Student: The target is a polymerase nucleotidyl transferase domain-containing protein from the Bacteroidota/Chlorobiota group. Its site spans helices, strands and loops.

The target sequence is: MTKTDVIDRIRAHEADLRQLGLRSLMLFGSMARGTATPASDVDFLYEFEENEATLEHFLELKALLETLLGCSVDLVSNRYASPHFRRSIRGQLERVL

The starting 63-residue minibinder is: SAAREYYNMQYGLLYDLLTDYRKRNSDPGKIQKAKELLKRILGPVVKKIALEAFDTVKKEFEQ

Here is the predicted structure of the unmutated complex.
Amino acid sequence: MTKTDVIDRIRAHEADLRQLGLRSLMLFGSMARGTATPASDVDFLYEFEENEATLEHFLELKALLETLLGCSVDLVSNRYASPHFRRSIRGQLERVL
Amino acid sequence: SAAREYYNMQYGLLYDLLTDYRKRNSDPGKIQKAKELLKRILGPVVKKIALEAFDTVKKEFEQ
């Protein structure tokens, strides 16, 4: 699965993702860098709309993305992203939603 | 340090999600299960991200 395949699949389900209260979704990690293997997780930096960051929405977001992509998904909160984390992903962010 | 920042990053998320969940759920058993689930989901992500950050910083110093 390529980066373009990931982006296209997610954008095709934008309405479902927005219904969970998702404000934005950014791709990073090995998939964004073009170094992913079939064993790689797909990494996202996400943000919910105000008052939408519930346990249920988080779990549903993870499950939906894993269903759409057929692989494991790692989610990192943009709200809580640290300076060291932001340094580690410098230049690899790709906006998906 | 970098490791502490990654733990604080995920701990903040864990705290917010559980705090909201507790407002709507009073059953201690459900709350404990939710906490254990979140720790299982977030723990591996923290470790992975911390290792990648250390590699990036190391490369920068070696240039």
């Amino acid at each position: 699965m390529t980066k373009t395949d990931v982006i296209d699949r997610i954008r095709a389900h934008e309405a479902d993702l927005r219904q969970l209260g998702l404000r934005s979704l950014m791709l990073f990690g090995s998939m964004a860098r073009g170094t992913a293997t079939p064993a790689s997780d797909v990494d996202f930096l996400y943000e919910f709309e105000e008052n939408e960051a519930t346990l249920e929405h988080f779990l549903e977001l993870k499950a939906l993305l894993e269903t759409l992509l057929g692989c494991s998904v790692d989610l990192v909160s943009n709200r809580y992203a640290s300076p060291h984390f932001r340094r580690s992903i410098r230049g690899q962010l790709e906006r998906v939603l | 340090s970098a490791a502490r920042e990654y733990y604080n990053m995920q701990y903040g998320l864990l705290y917010d999600l559980l705090t909201d969940y507790r407002k709507r759920n009073s059953d201690p058993g459900k709350i404990q299960k939710a906490k254990e689930l979140l720790k299982r989901i977030l723990g591996p992500v923290v470790k992975k991200i911390a290792l990648e950050a250390f590699d990036t910083v190391k490369k920068e110093f070696e240039q």

Tutor: All structures and binding outcomes here are computed predictions, not measurements. Each step builds on the current lead, the best design so far. Residues are the binder's unless assigned to the target.

Student: What is the expected outcome of R24->M with L38->F?

Tutor: Probably diminished binding. R24 in helix 1 forms a salt bridge with target E56, which methionine cannot make, while L38 in helix 2 rests on target L55 and F58. The variant has no reliable pose, and either substitution could be responsible.

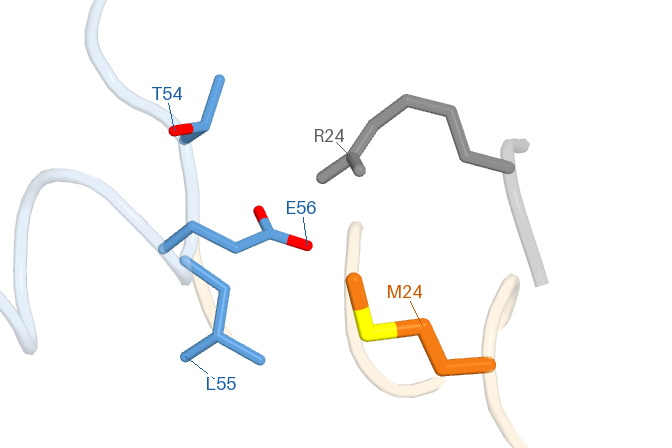
R24->M overlaid on the earlier pose by target L55 and E56, with the old side chain gray, the new orange and target residues blue. Only one of the repeated predictions is pictured each time, with dashes for its possible hydrogen bonds; the discussion ignores those that don't recur across predictions.

Student: Would M9->E with L42->P hurt the binder's grip?

Tutor: Yes, predicted binding weakens. M9 in helix 1 nestles among target Y80, A81, S82 and F85; loop residue L42 grazes target F58. Placement becomes uncertain, but burying a charge or constraining the loop could be costly.

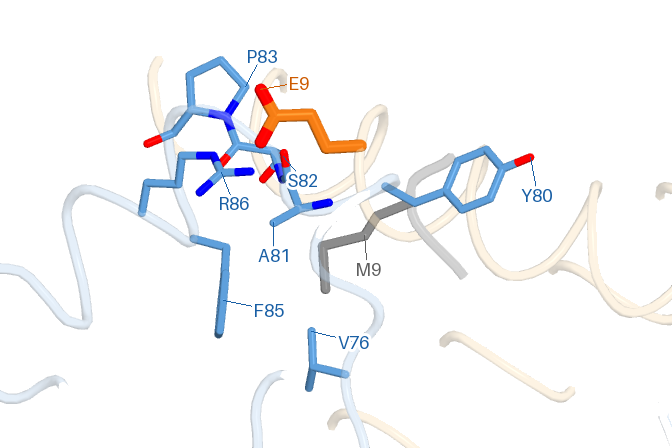
M9->E overlaid on the earlier pose by target Y80, S82 and F85.

Student: Does M9->W with Y21->V improve complementarity?

Tutor: No, modelled binding worsens, with no dependable pose. Tryptophan may crowd methionine's niche, and valine may fall short of target L55 and E56, which Y21 reaches from helix 1.

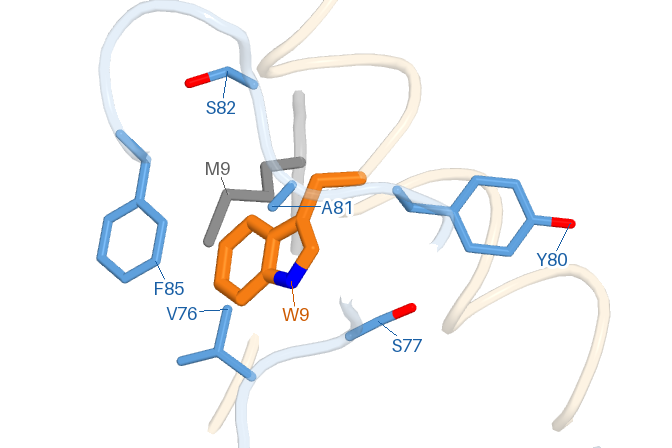
M9->W beside target Y80, S82 and F85.

Student: Before I order Y21->F with G43->I, does the pair hurt binding?

Tutor: No, it is predicted to help greatly, and becomes the current lead. F21 still meets target L55 and E56, suggesting the hydroxyl is dispensable. Loop residue I43 makes no steady contact. Elsewhere, Q10 gains a hydrogen bond to the target's L75 backbone, and L14 reaches target F58. Neither substitution can take sole credit.

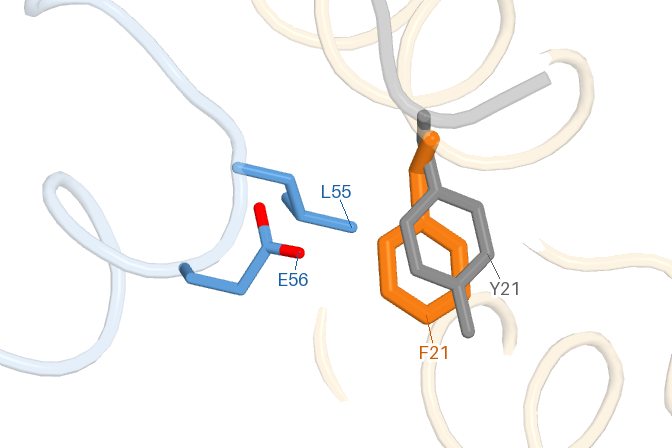
Y21->F beside target L55 and E56.

Student: If L13->H and L38->E were the only differences, would binding stay the same?

Tutor: No, it is expected to decrease. In helix 1, H13 gains a hydrogen bond to target Y46 but loses leucine's contact with target F58, and E38 leaves target L55. The lost nonpolar packing may outweigh the new bond.

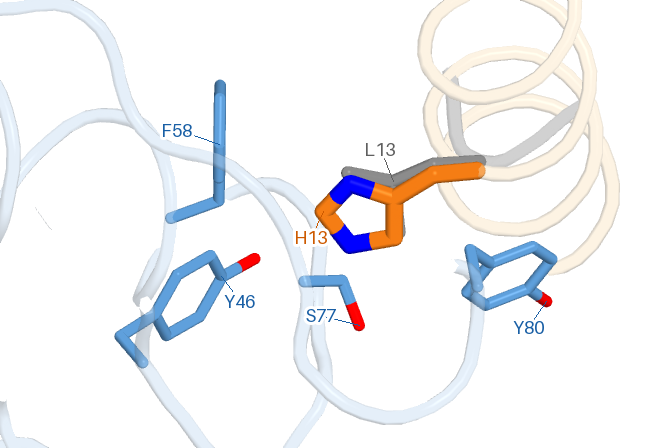
L13->H among target Y46, F58, S77 and Y80.

Student: What should I expect from E5->D with F21->E?

Tutor: Probably much weaker binding, with placement unresolved. E5 in helix 1 hydrogen-bonds to target S82 and H84, perhaps beyond aspartate's reach. Glutamate also replaces the ring covering target L55 with a charge.

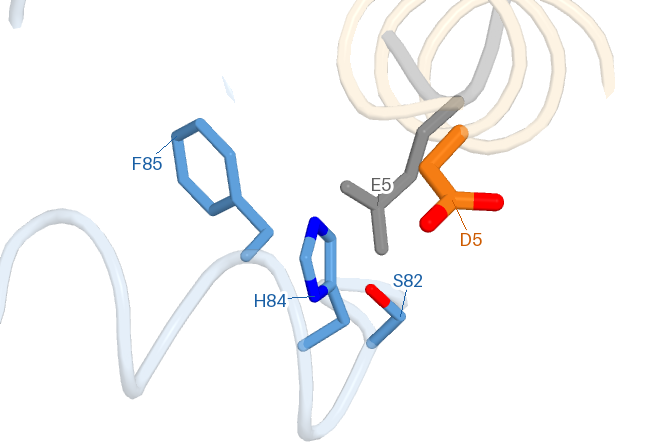
E5->D beside target S82, H84 and F85.

Student: Would L14->F with R22->I loosen the grip?

Tutor: No, predicted binding improves greatly, and both helix 1 substitutions join the current lead. F14 meets target F58 as leucine does, possibly with better aromatic packing. Position 22 has no steady target contact either way, though it could contribute indirectly.

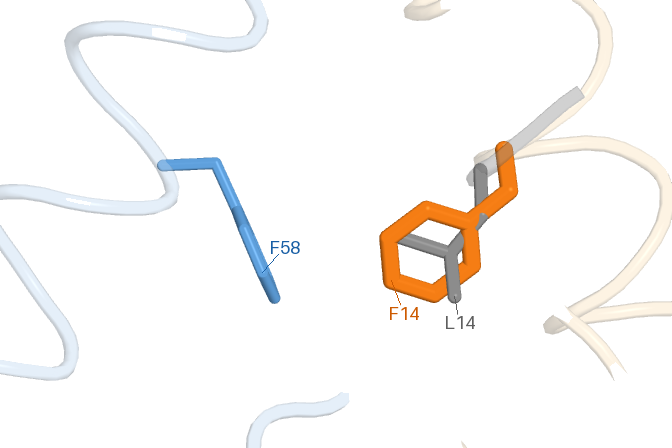
L14->F beside target F58.

Student: Does L18->N with L38->V improve the fit?

Tutor: No, computed binding falls sharply, leaving no trustworthy pose. Both leucines only brush the target around its L55, so their role may be supporting the binder's own helices.

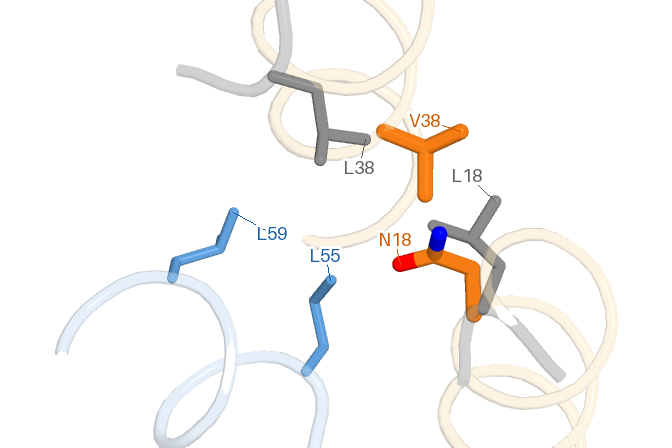
L18->N and L38->V near target L55 and L59.

Student: Before ordering L17->D with L37->F, should I expect harm?

Tutor: Yes, predicted binding suffers badly. L17 in helix 1 lies against target T54, L55 and F58, and L37 in helix 2 against target L59. The new contacts are uncertain, but aspartate seems ill suited to that greasy patch.

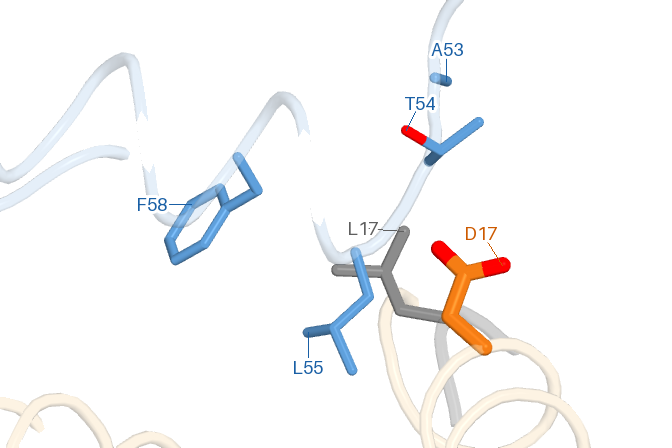
L17->D beside target T54, L55 and F58.

Student: With only F14->Y and D20->Y, would binding hold?

Tutor: No, it is expected to drop steeply. Y14 still touches target F58, and Y20 in helix 1 makes fuller contact with target T54 than aspartate does. These contacts don't explain the loss.

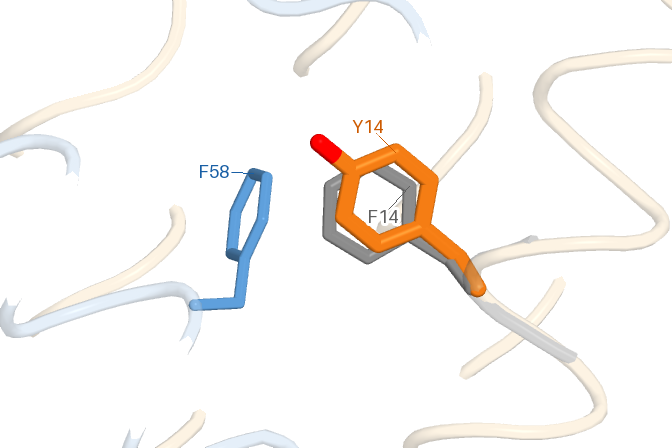
F14->Y beside target F58.

Student: What is the likely outcome of G12->V with F14->L?

Tutor: Much weaker predicted binding. V12 in helix 1 adds packing against target Y80, and L14 retains target F58, but L42 loses it. Removing the ring may matter, as may valine's modest helix propensity.

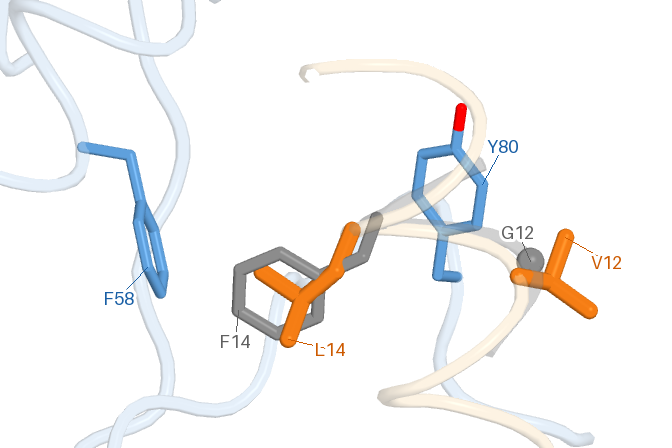
F14->L and G12->V with target F58 and Y80.

Student: Would E5->Q with I43->M hurt the grip?

Tutor: Yes, severely, by prediction. Q5 touches target H84 but lacks glutamate's hydrogen bonds. I43, which in the current lead rests on target D74, gives way to a methionine without steady contact. Either loss could matter.

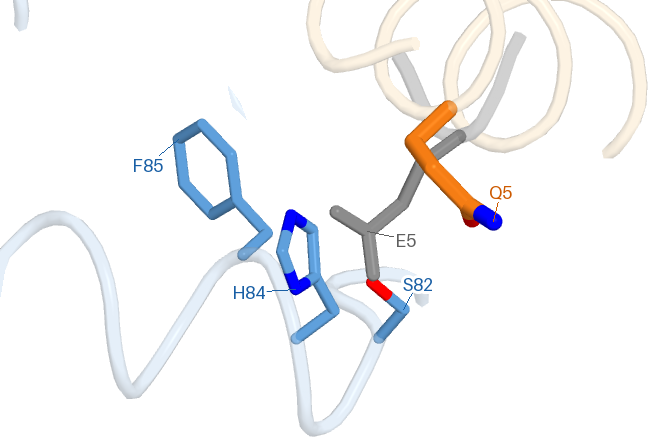
E5->Q beside target S82, H84 and F85.

Student: Does E5->S with L18->V improve complementarity?

Tutor: No, modelled binding is far worse. S5 keeps the hydrogen bond to target S82 but loses target H84 and F85, while V18 loses a glancing touch on target L55. Both may be too short.

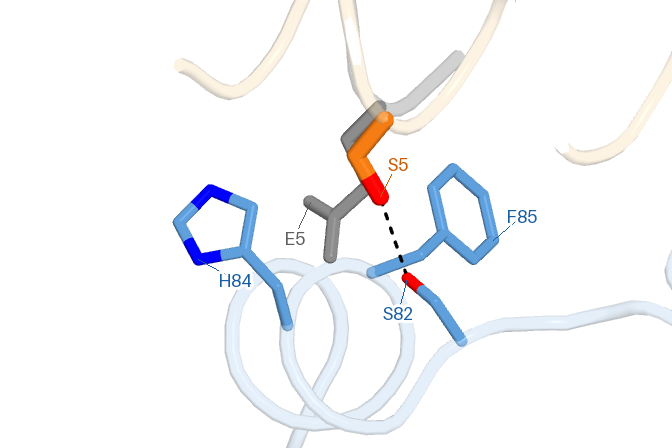
E5->S beside target S82, H84 and F85.

Student: Before E5->W with L13->Y goes on the order sheet, does it hurt?

Tutor: Yes, predicted binding suffers greatly, and no clear pose emerges. Tryptophan removes the hydrogen-bonding carboxylate, and tyrosine may overfill leucine's place against target S77 and Y80.

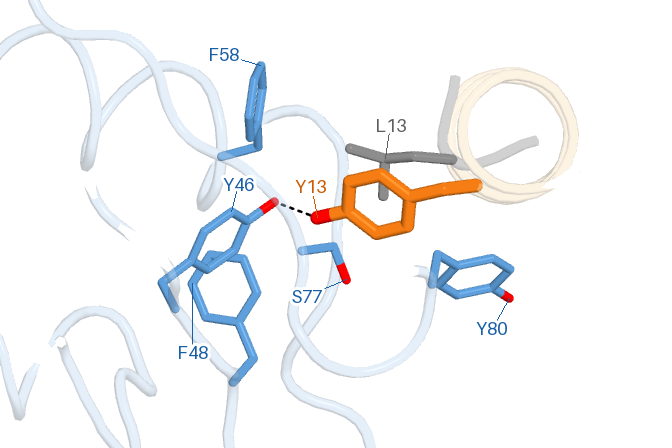
L13->Y among target Y46, F58, S77 and Y80.

Student: If only Q10->E and I43->L differed, would binding remain the same?

Tutor: Yes, it is predicted to stay about level, so the current lead stands. E10 in helix 1 loses the bond to the target's L75 backbone, while L43 touches target D41 as well as D74. The effects may offset each other.

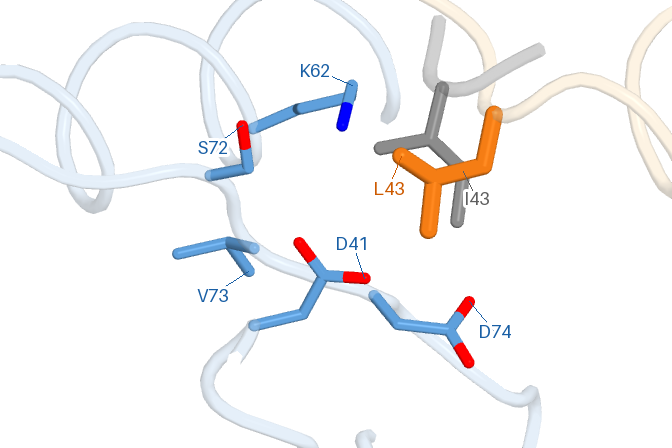
I43->L near target D41 and D74.

Student: What is expected of M9->F with F21->V?

Tutor: Probably greatly diminished binding, without a settled pose. A rigid ring may fit poorly between target Y80 and F85, where methionine can flex, and valine offers target L55 less surface.

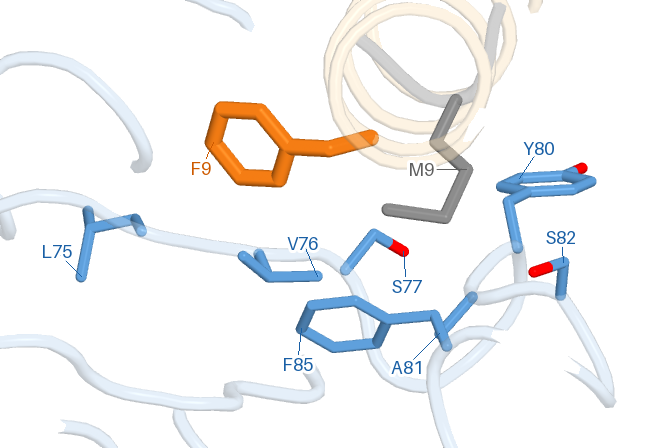
M9->F beside target Y80, S82 and F85.

Student: Would K33->E with K47->R weaken the grip?

Tutor: No, predicted binding improves, and both enter the current lead. These positions, in helices 2 and 3, lack steady target contacts before and after. Elsewhere, Q10 gains a hydrogen bond to target D74 and L13 regains target F58, while I41 loses its hold on target L59 and K62. The benefit is presumably indirect.

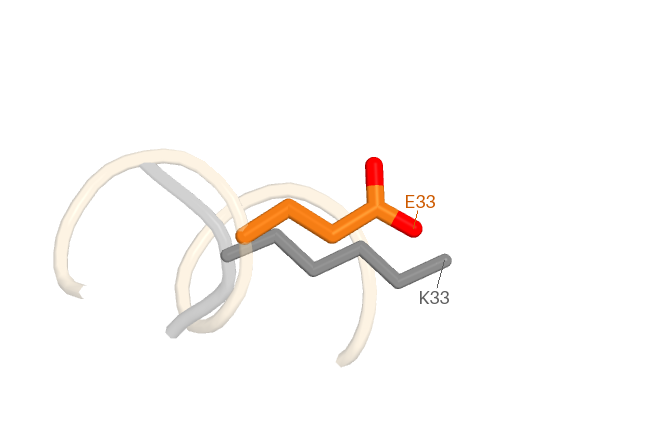
K33->E, with no target residue close enough to draw.

Student: Does L18->H with R24->A improve the fit?

Tutor: No, computed binding is much worse, and the pose is doubtful. Alanine cannot keep the salt bridge to target E56, and histidine brings polarity where leucine skims target L55.

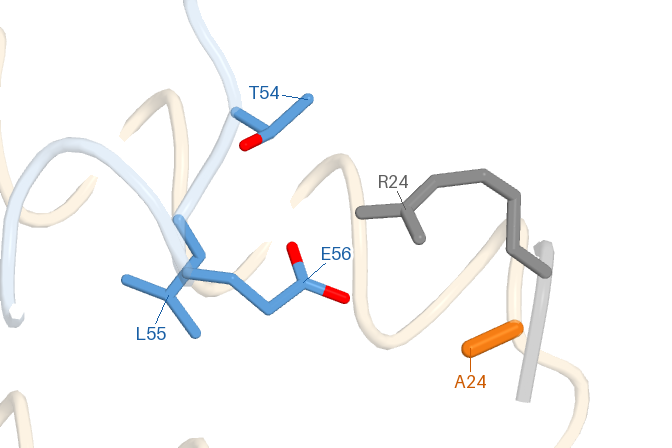
R24->A overlaid on the earlier pose by target L55 and E56.

Student: Before I order Y6->N with I41->Y, does it hurt binding?

Tutor: Yes, heavily, in the prediction. Position 6 in helix 1 trades target D74 for target S82 and F85, and Y41 in the loop settles against target L59 and K62, where isoleucine has little contact. But the pose shifts and Q10 loses its bonds to target D74 and L75, which may outweigh the gains.

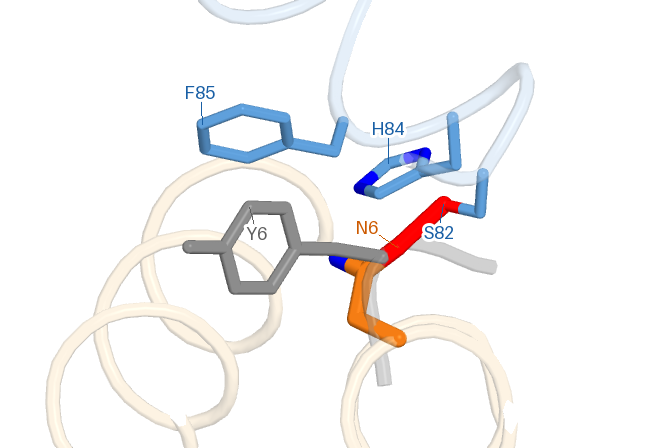
Y6->N near target S82, H84 and F85, with the old binder overlaid on the new pose.

Student: Which design is best overall?

Tutor: The one carrying Y21->F, G43->I, L14->F, R22->I, K33->E and K47->R, with a confidently modelled interface and far better predicted binding than the start.

Its sequence is: SAAREYYNMQYGLFYDLLTDFIKRNSDPGKIQEAKELLKRILIPVVRKIALEAFDTVKKEFEQ

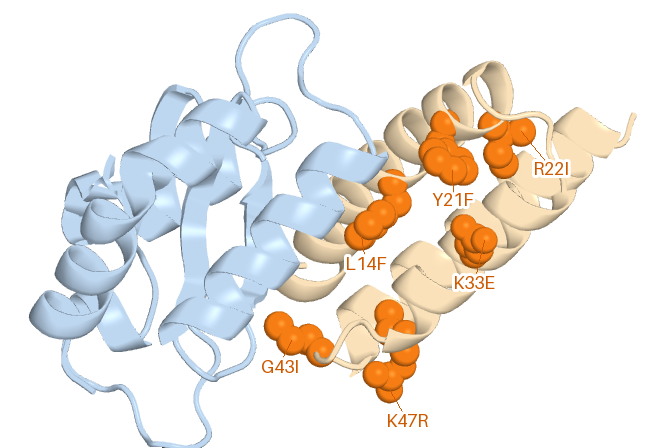
The final complex, with the target pale blue, the binder pale orange and changed side chains as orange spheres.

Student: What does this target want from a binder?

Tutor: The predictions favor a nonpolar face on helix 1, with L13, F14, L17 and F21 covering the target's L55 and F58 patch, and flexible M9 against target Y80 and F85. Polar partners flank it: E5 for target S82, Y6 and Q10 for target D74, D16 for target Y80, and R24 for target E56. Aliphatic L37, L42 and I43 extend the interface.

They disfavor charges on that nonpolar face, rings at position 9, and replacing E5, L18, R24 or L38. Since the substitutions come in pairs, each single-position preference remains an inference.